# Designing a nanobody against an E. coli DUF6270 protein

The target is a DUF6270 domain-containing protein from Escherichia coli.

Target sequence: MLKRGCAETEAIFFEKAVCFCEKINNLFPGVLVVIHEARYSDYYLENGNIQKFSEERRFLNALTNARLNIYYELLKEKIKNSISIRLDEQYVVSCKEHKWGLSPFHYINDYYVEFINKLNTISIK

Starting nanobody, numbered sequentially along the chain: QVQLQESGGGLVQPGGSLRLSCAASGSVNSGYVWGWYRQAPGKQREPVAISLPSGSTAYAEPVKGRFTISRDNAQNKVYLQMNSLKPEDTAVYYCWLYHLLTQDESWGQGTQVTVSS

All structures and mutational effects described here come from computation, and none was measured in an experiment.

## CDR2 and the hydrophobic pair in CDR3

The starting nanobody serves as the reference, the best design so far, and the first variant adds Y59F in CDR2. Binder Y59 only grazes target F59, which happens to share its number. Predicted affinity is essentially unchanged, and the reference stays. The phenylalanine makes the same faint contact, so the tyrosine hydroxyl probably contributes little.

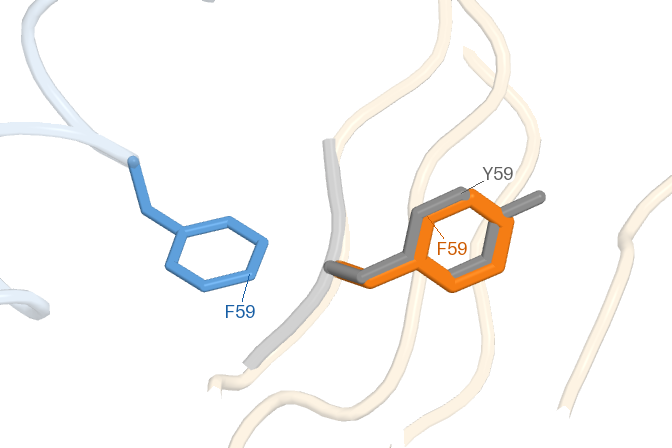
Y59F beside target F59, with the old side chain in gray, the new one in orange and target residues in blue. These views use one predicted model apiece and draw its polar contacts as dashes; the text follows the consensus of the predictions, so the two can differ.

The next variant combines L100K and L101F in CDR3. Binder L100 lies against target L63, A66 and I70, and its backbone hydrogen-bonds to R67, while binder L101 touches target F13, F14, I70 and Y71. The variant ranks far lower and is dropped. It has no reliable binding pose, so its contacts cannot be read. A charged lysine on a nonpolar patch and an oversized ring are both plausible causes, and the pair does not separate them.

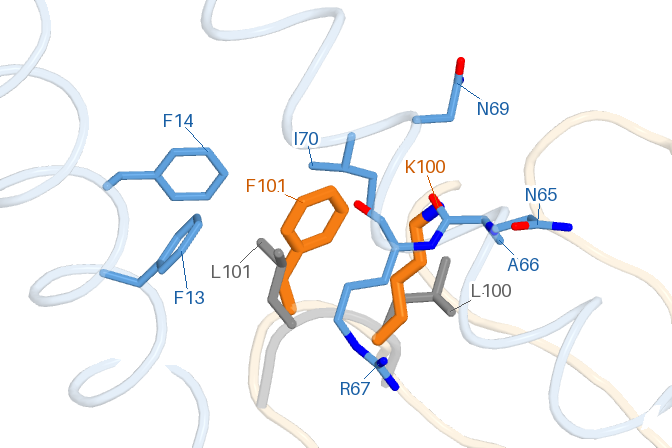
L100K and L101F laid onto the earlier design's pose, near target F13, F14, A66, R67 and I70.

## CDR1 and the target helices

G31Y puts an aromatic ring in CDR1, where the glycine makes no steady contact with the target. Predicted affinity increases, and this variant becomes the reference. Y31 rests against target E10 and I70, probably covering surface that glycine leaves open. The gain comes even though binder L101 loses target F14 and binder T102 loses target E10.

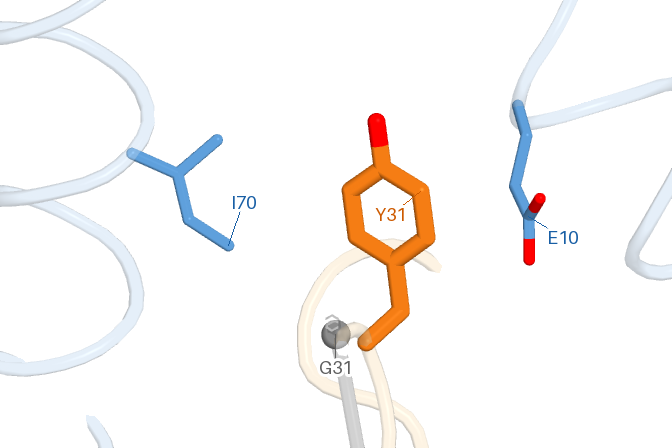
G31Y with target E10 and I70.

V33I adds one carbon to a CDR1 valine that touches target L63. The variant ranks lower, so valine is kept. Isoleucine still reaches L63, but binder L100 loses that residue and binder A60 loses target F59. The space seems to be full already, so that extra bulk nudges other parts of the binder away.

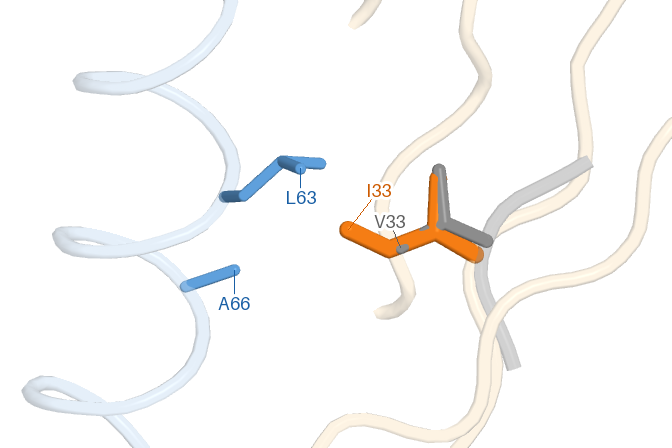
V33I with target L63 and A66.

## The rim of the interface

L101I and D104R arrive together in CDR3. In the reference, binder L101 contacts target E10 and F13, and binder D104 just brushes target C6. Predicted affinity rises, and both mutations join G31Y in the new reference. I101 nestles against target F13, F14 and I70, and binder Y31 now reaches F14 too. R104 lies against target C6 and hydrogen-bonds to the backbone of target R4. A better hydrophobic fit, the new hydrogen bond or removal of the aspartate could each help, and neither mutation can be credited alone.

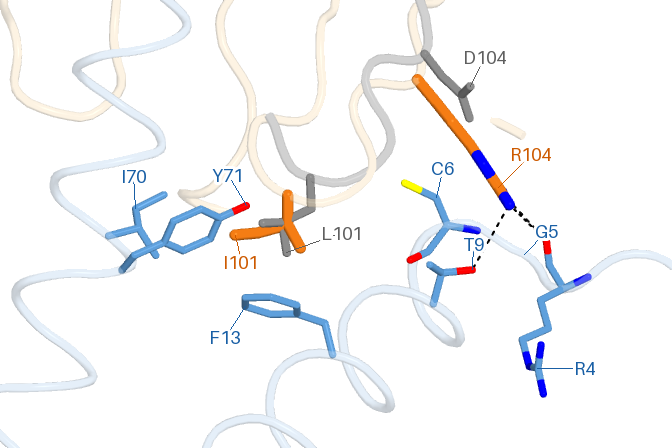
L101I and D104R with target R4, C6, F13, I70 and neighboring residues.

N29T changes a CDR1 asparagine that, in this reference, hydrogen-bonds to target E10. Predicted affinity falls, and N29 stays. Threonine makes only slight contact with E10, and in CDR3, H99 and T102 lose target C6 while Q103 loses target R67. The shorter, branched side chain probably cannot place its hydrogen-bond donor where the asparagine amide sits.

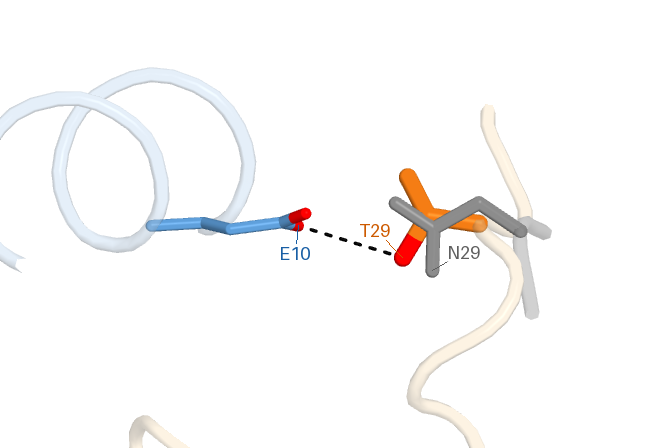
N29T with target E10.

Another variant pairs A58K in CDR2 with H99N in CDR3. Binder A58 grazes target F59, while binder H99 touches target C6 and E10 and hydrogen-bonds to E10. The ranking hardly moves, and neither mutation is adopted. K58 contacts target R58 and F59 and forms a salt bridge with target D42, but repulsion from the positive R58 may offset these gains. N99 keeps the hydrogen bond to E10, which may be what this position mainly needs. Binder Y98 loses its hydrogen bond to target R67, while the backbones of binder L100 and I101 gain bonds to it.

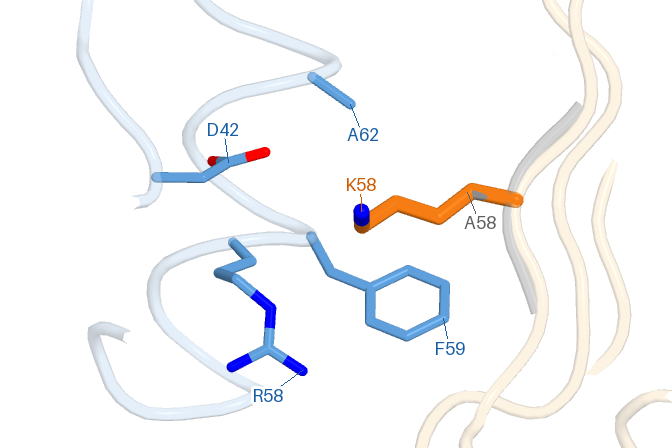
A58K with target D42, R58, F59 and A62.

## Around target F59, L63 and R67

L100I moves the branch point of a CDR3 side chain that now touches target L63, A66, R67 and I70. Predicted affinity decreases, and leucine is retained. Isoleucine keeps A66 and I70 and makes a backbone hydrogen bond to R67, but it no longer reaches L63, and binder Y98 loses its bond to R67. The two side chains have the same size and similar hydrophobicity, so shape is the likely difference.

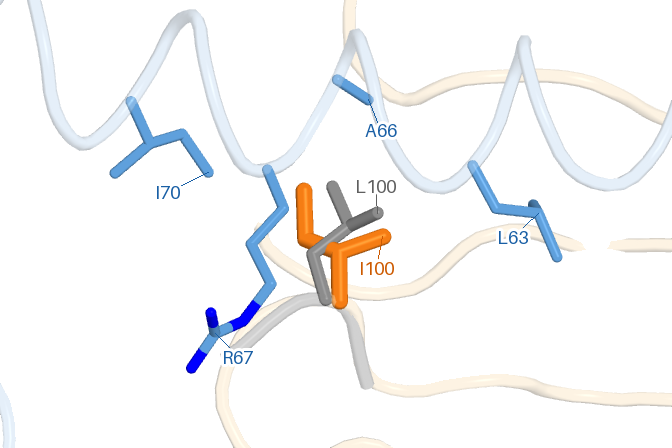
L100I with target L63, A66, R67 and I70.

A58K is then combined with Q103L. Binder A58 has only its faint contact with target F59, and binder Q103, in CDR3, leans on target R67. This variant ranks level with the reference, which remains in place. K58 again meets target R58 and F59, this time without the salt bridge. L103 keeps the contact with R67, suggesting that the glutamine amide is dispensable. Binder Y98 again loses its hydrogen bond to R67, so that loss alone probably does not explain the result for L100I.

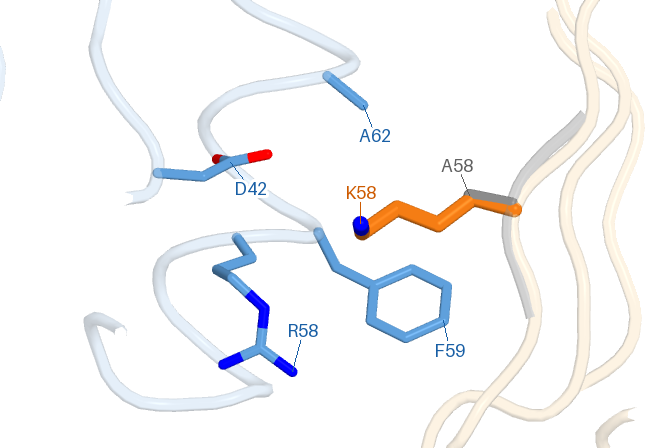
A58K, from the variant that also carries Q103L, with target D42, R58, F59 and A62.

The following variant joins Y59F and L100I. Binder Y59 skims target F59, and binder L100 fills the patch formed by target L63, A66, R67 and I70. The pair ranks lower and is set aside. The new phenylalanine only brushes target E55 and F59, and I100 once more misses target L63. Given how each mutation behaves alone, L100I is the likely cause.

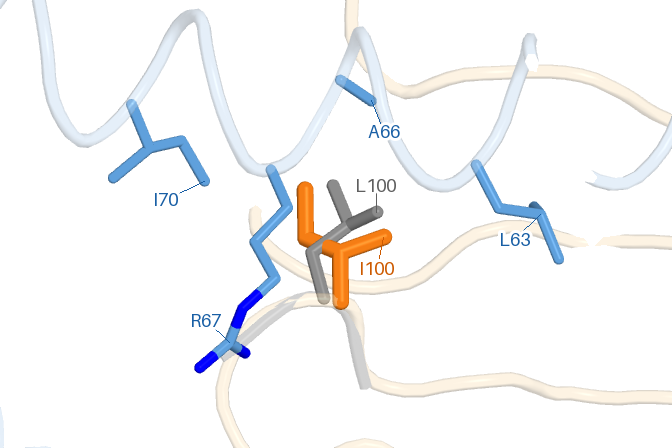
L100I, from the variant that also carries Y59F, with target L63, A66, R67 and I70.

## CDR3 from its edge to its center

R104H replaces the arginine that touches target C6 and hydrogen-bonds to the backbone of target R4. Predicted affinity holds steady, and the reference keeps R104. Histidine loses the hydrogen bond and scarcely reaches C6, so these contacts appear to be worth little. The earlier gain from L101I with D104R may therefore owe more to I101, or to losing the aspartate, than to arginine itself.

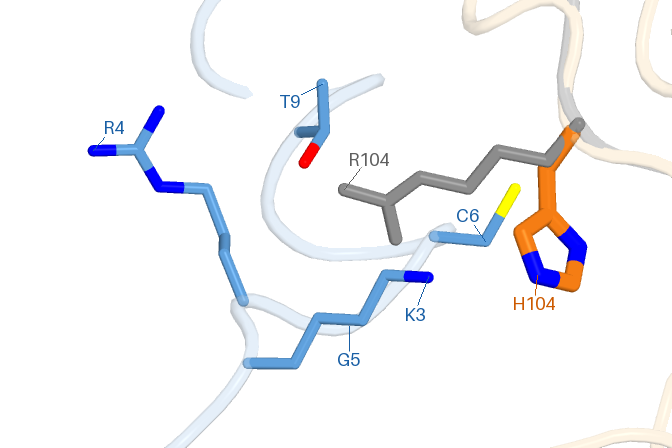
R104H with target K3, R4, G5, C6 and T9.

L100E places a carboxylate where the leucine meets target L63, A66, R67 and I70. Predicted affinity falls sharply, and the variant is discarded. No dependable pose emerges. Although the positive R67 is nearby, the patch is mostly nonpolar, and burying a charge there probably costs more than a salt bridge could repay.

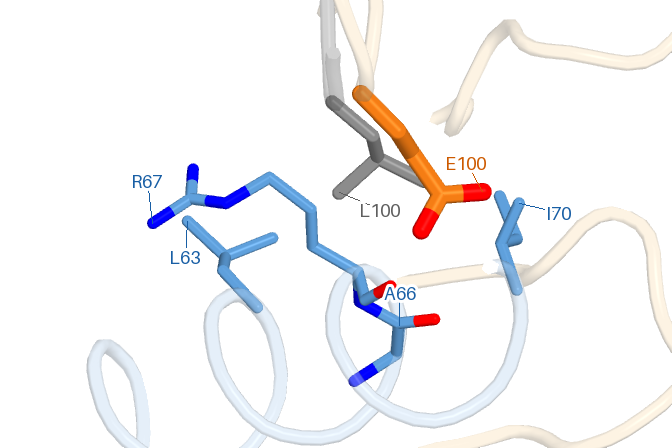
L100E with target L63, A66, R67 and I70.

I101D and R104F are made together. Binder I101 sits against target F13, F14 and I70, while binder R104 contacts target C6 and the backbone of R4. The variant ranks far lower, and both mutations are left behind. D101 retains only F14, and F104 lies against target R4 and A7. Binder N29 and Y31 also lose their contacts with target E10. An aspartate among hydrophobic side chains, close to the negative E10, is the more likely problem, though the phenylalanine may contribute.

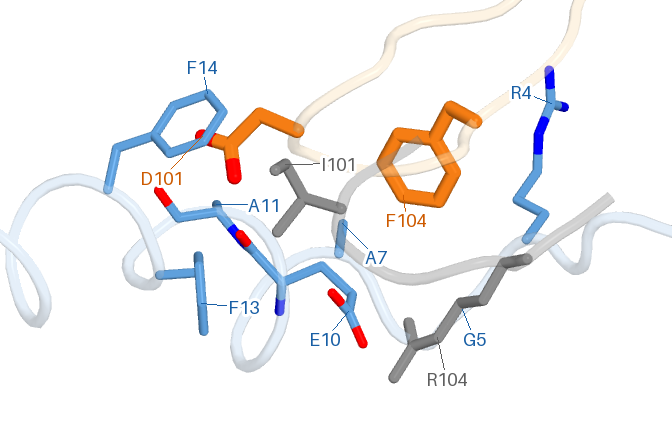
I101D and R104F with target R4, A7, E10, F13, F14 and neighboring residues.

## The helix face from A62 to I70

V33M and L100Y enlarge two binder residues that both touch target L63, with L100 also contacting target A66, R67 and I70. Predicted affinity decreases steeply, so the reference stands. The complex cannot be modelled with confidence. Crowding is a reasonable guess, since even isoleucine is unfavorable at position 33, but the effect cannot be assigned to either mutation.

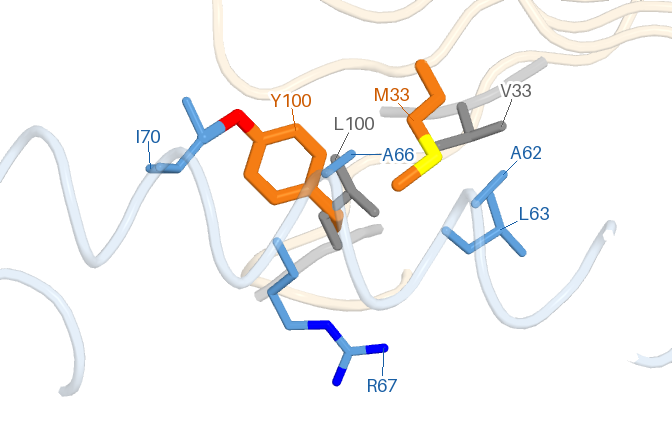
V33M and L100Y with target A62, L63, A66, R67 and I70.

L52R alters a CDR2 leucine that lightly touches target A62, L63 and A66 in the reference. This variant ranks much lower and is not carried forward. Arginine makes fuller contact with A62 and A66, and binder Q103 loses target R67, but these changes do not explain so large a drop. One possibility is that the charged group is partly buried against the alanines, with no acidic partner.

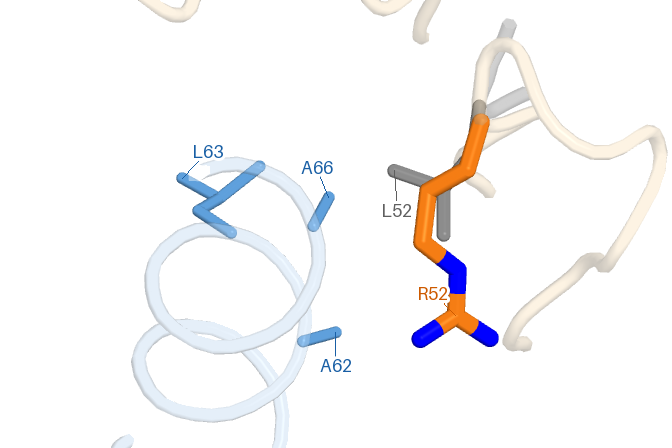
L52R with target A62, L63 and A66.

I50H and Y59R both lie in CDR2, where I50 rests on target F59 and Y59 only grazes it. Predicted affinity stays about the same, as does the choice of reference. H50 contacts target F59 and L63, while R59 remains peripheral. Binder L100 loses target R67, and binder T102 and R104 lose target C6. Gains and losses may roughly cancel, with the histidine ring supplying much of the packing that isoleucine provides.

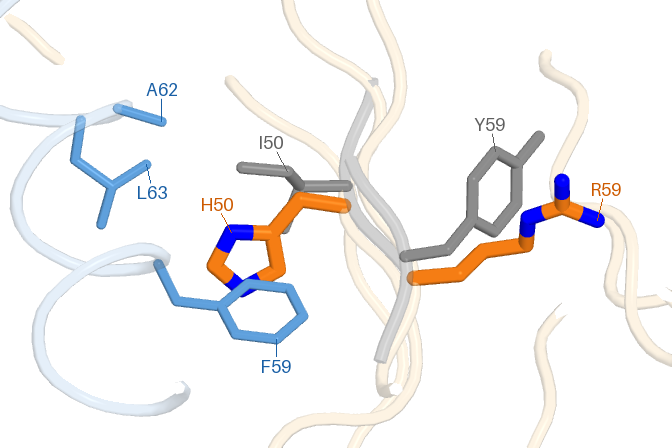
I50H and Y59R with target F59, A62 and L63.

L100F substitutes an aromatic ring for the leucine that contacts target L63, A66, R67 and I70. Predicted affinity falls a long way, and L100 stays. The variant yields no trustworthy pose. Phenylalanine is hydrophobic, so its larger, flat shape is the likely obstacle. Together with the other variants at this position, it suggests a site that demands both nonpolar chemistry and a close fit.

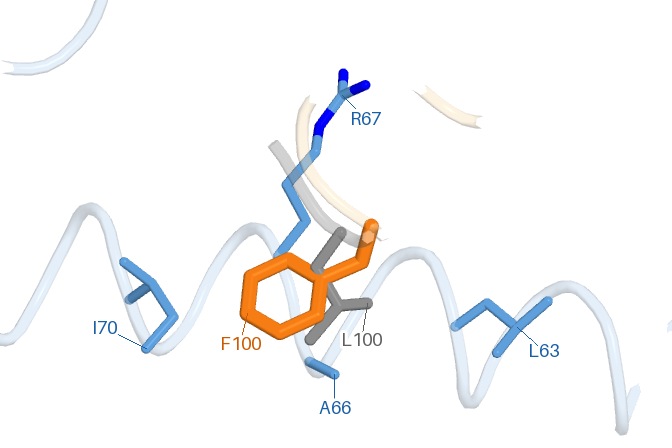
L100F with target L63, A66, R67 and I70.

## What the target wants from a binder

The best design carries G31Y, L101I and D104R. It ranks far higher than the starting nanobody, and its interface is predicted with confidence.

Final sequence: QVQLQESGGGLVQPGGSLRLSCAASGSVNSYYVWGWYRQAPGKQREPVAISLPSGSTAYAEPVKGRFTISRDNAQNKVYLQMNSLKPEDTAVYYCWLYHLITQRESWGQGTQVTVSS

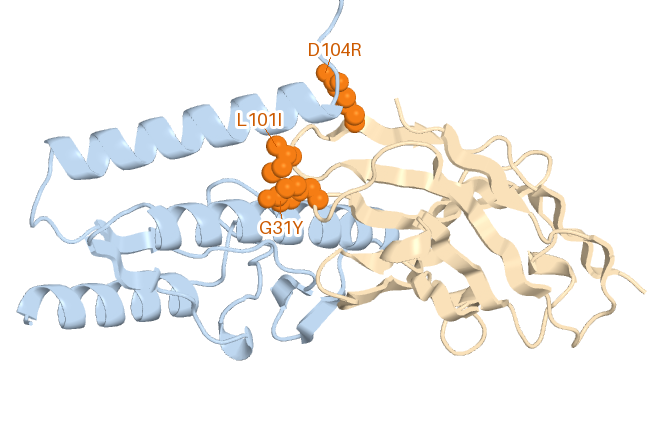
The whole final complex, with the target in pale blue, the binder in pale orange and side chains that differ from the start as orange spheres.

The predictions favor a closely fitted hydrophobic center. Binder position 100 prefers leucine against target L63, A66, R67 and I70. Isoleucine suits position 101, against target F13, F14 and I70, although it is only tested alongside another mutation. Tyrosine at 31 extends this cluster, and the compact valine at 33 fits beside target L63. At the polar edge, target E10 takes hydrogen bonds from binder N29 and H99, and asparagine is favored over threonine at 29.

Binder W96 and Y98 on target L63, P47 and A60 on target F59, and the salt bridges from binder E61 to target K52 and R58 complete the main modelled contacts, but none of these binder residues is mutated. Positions 50, 58, 59, 99, 103 and 104 each accept some substitution with little predicted effect, mostly in paired variants.

The predictions argue against charge, aromatic rings or beta-branching at binder position 100, extra bulk at 33, arginine at 52 and, less certainly, aspartate at 101.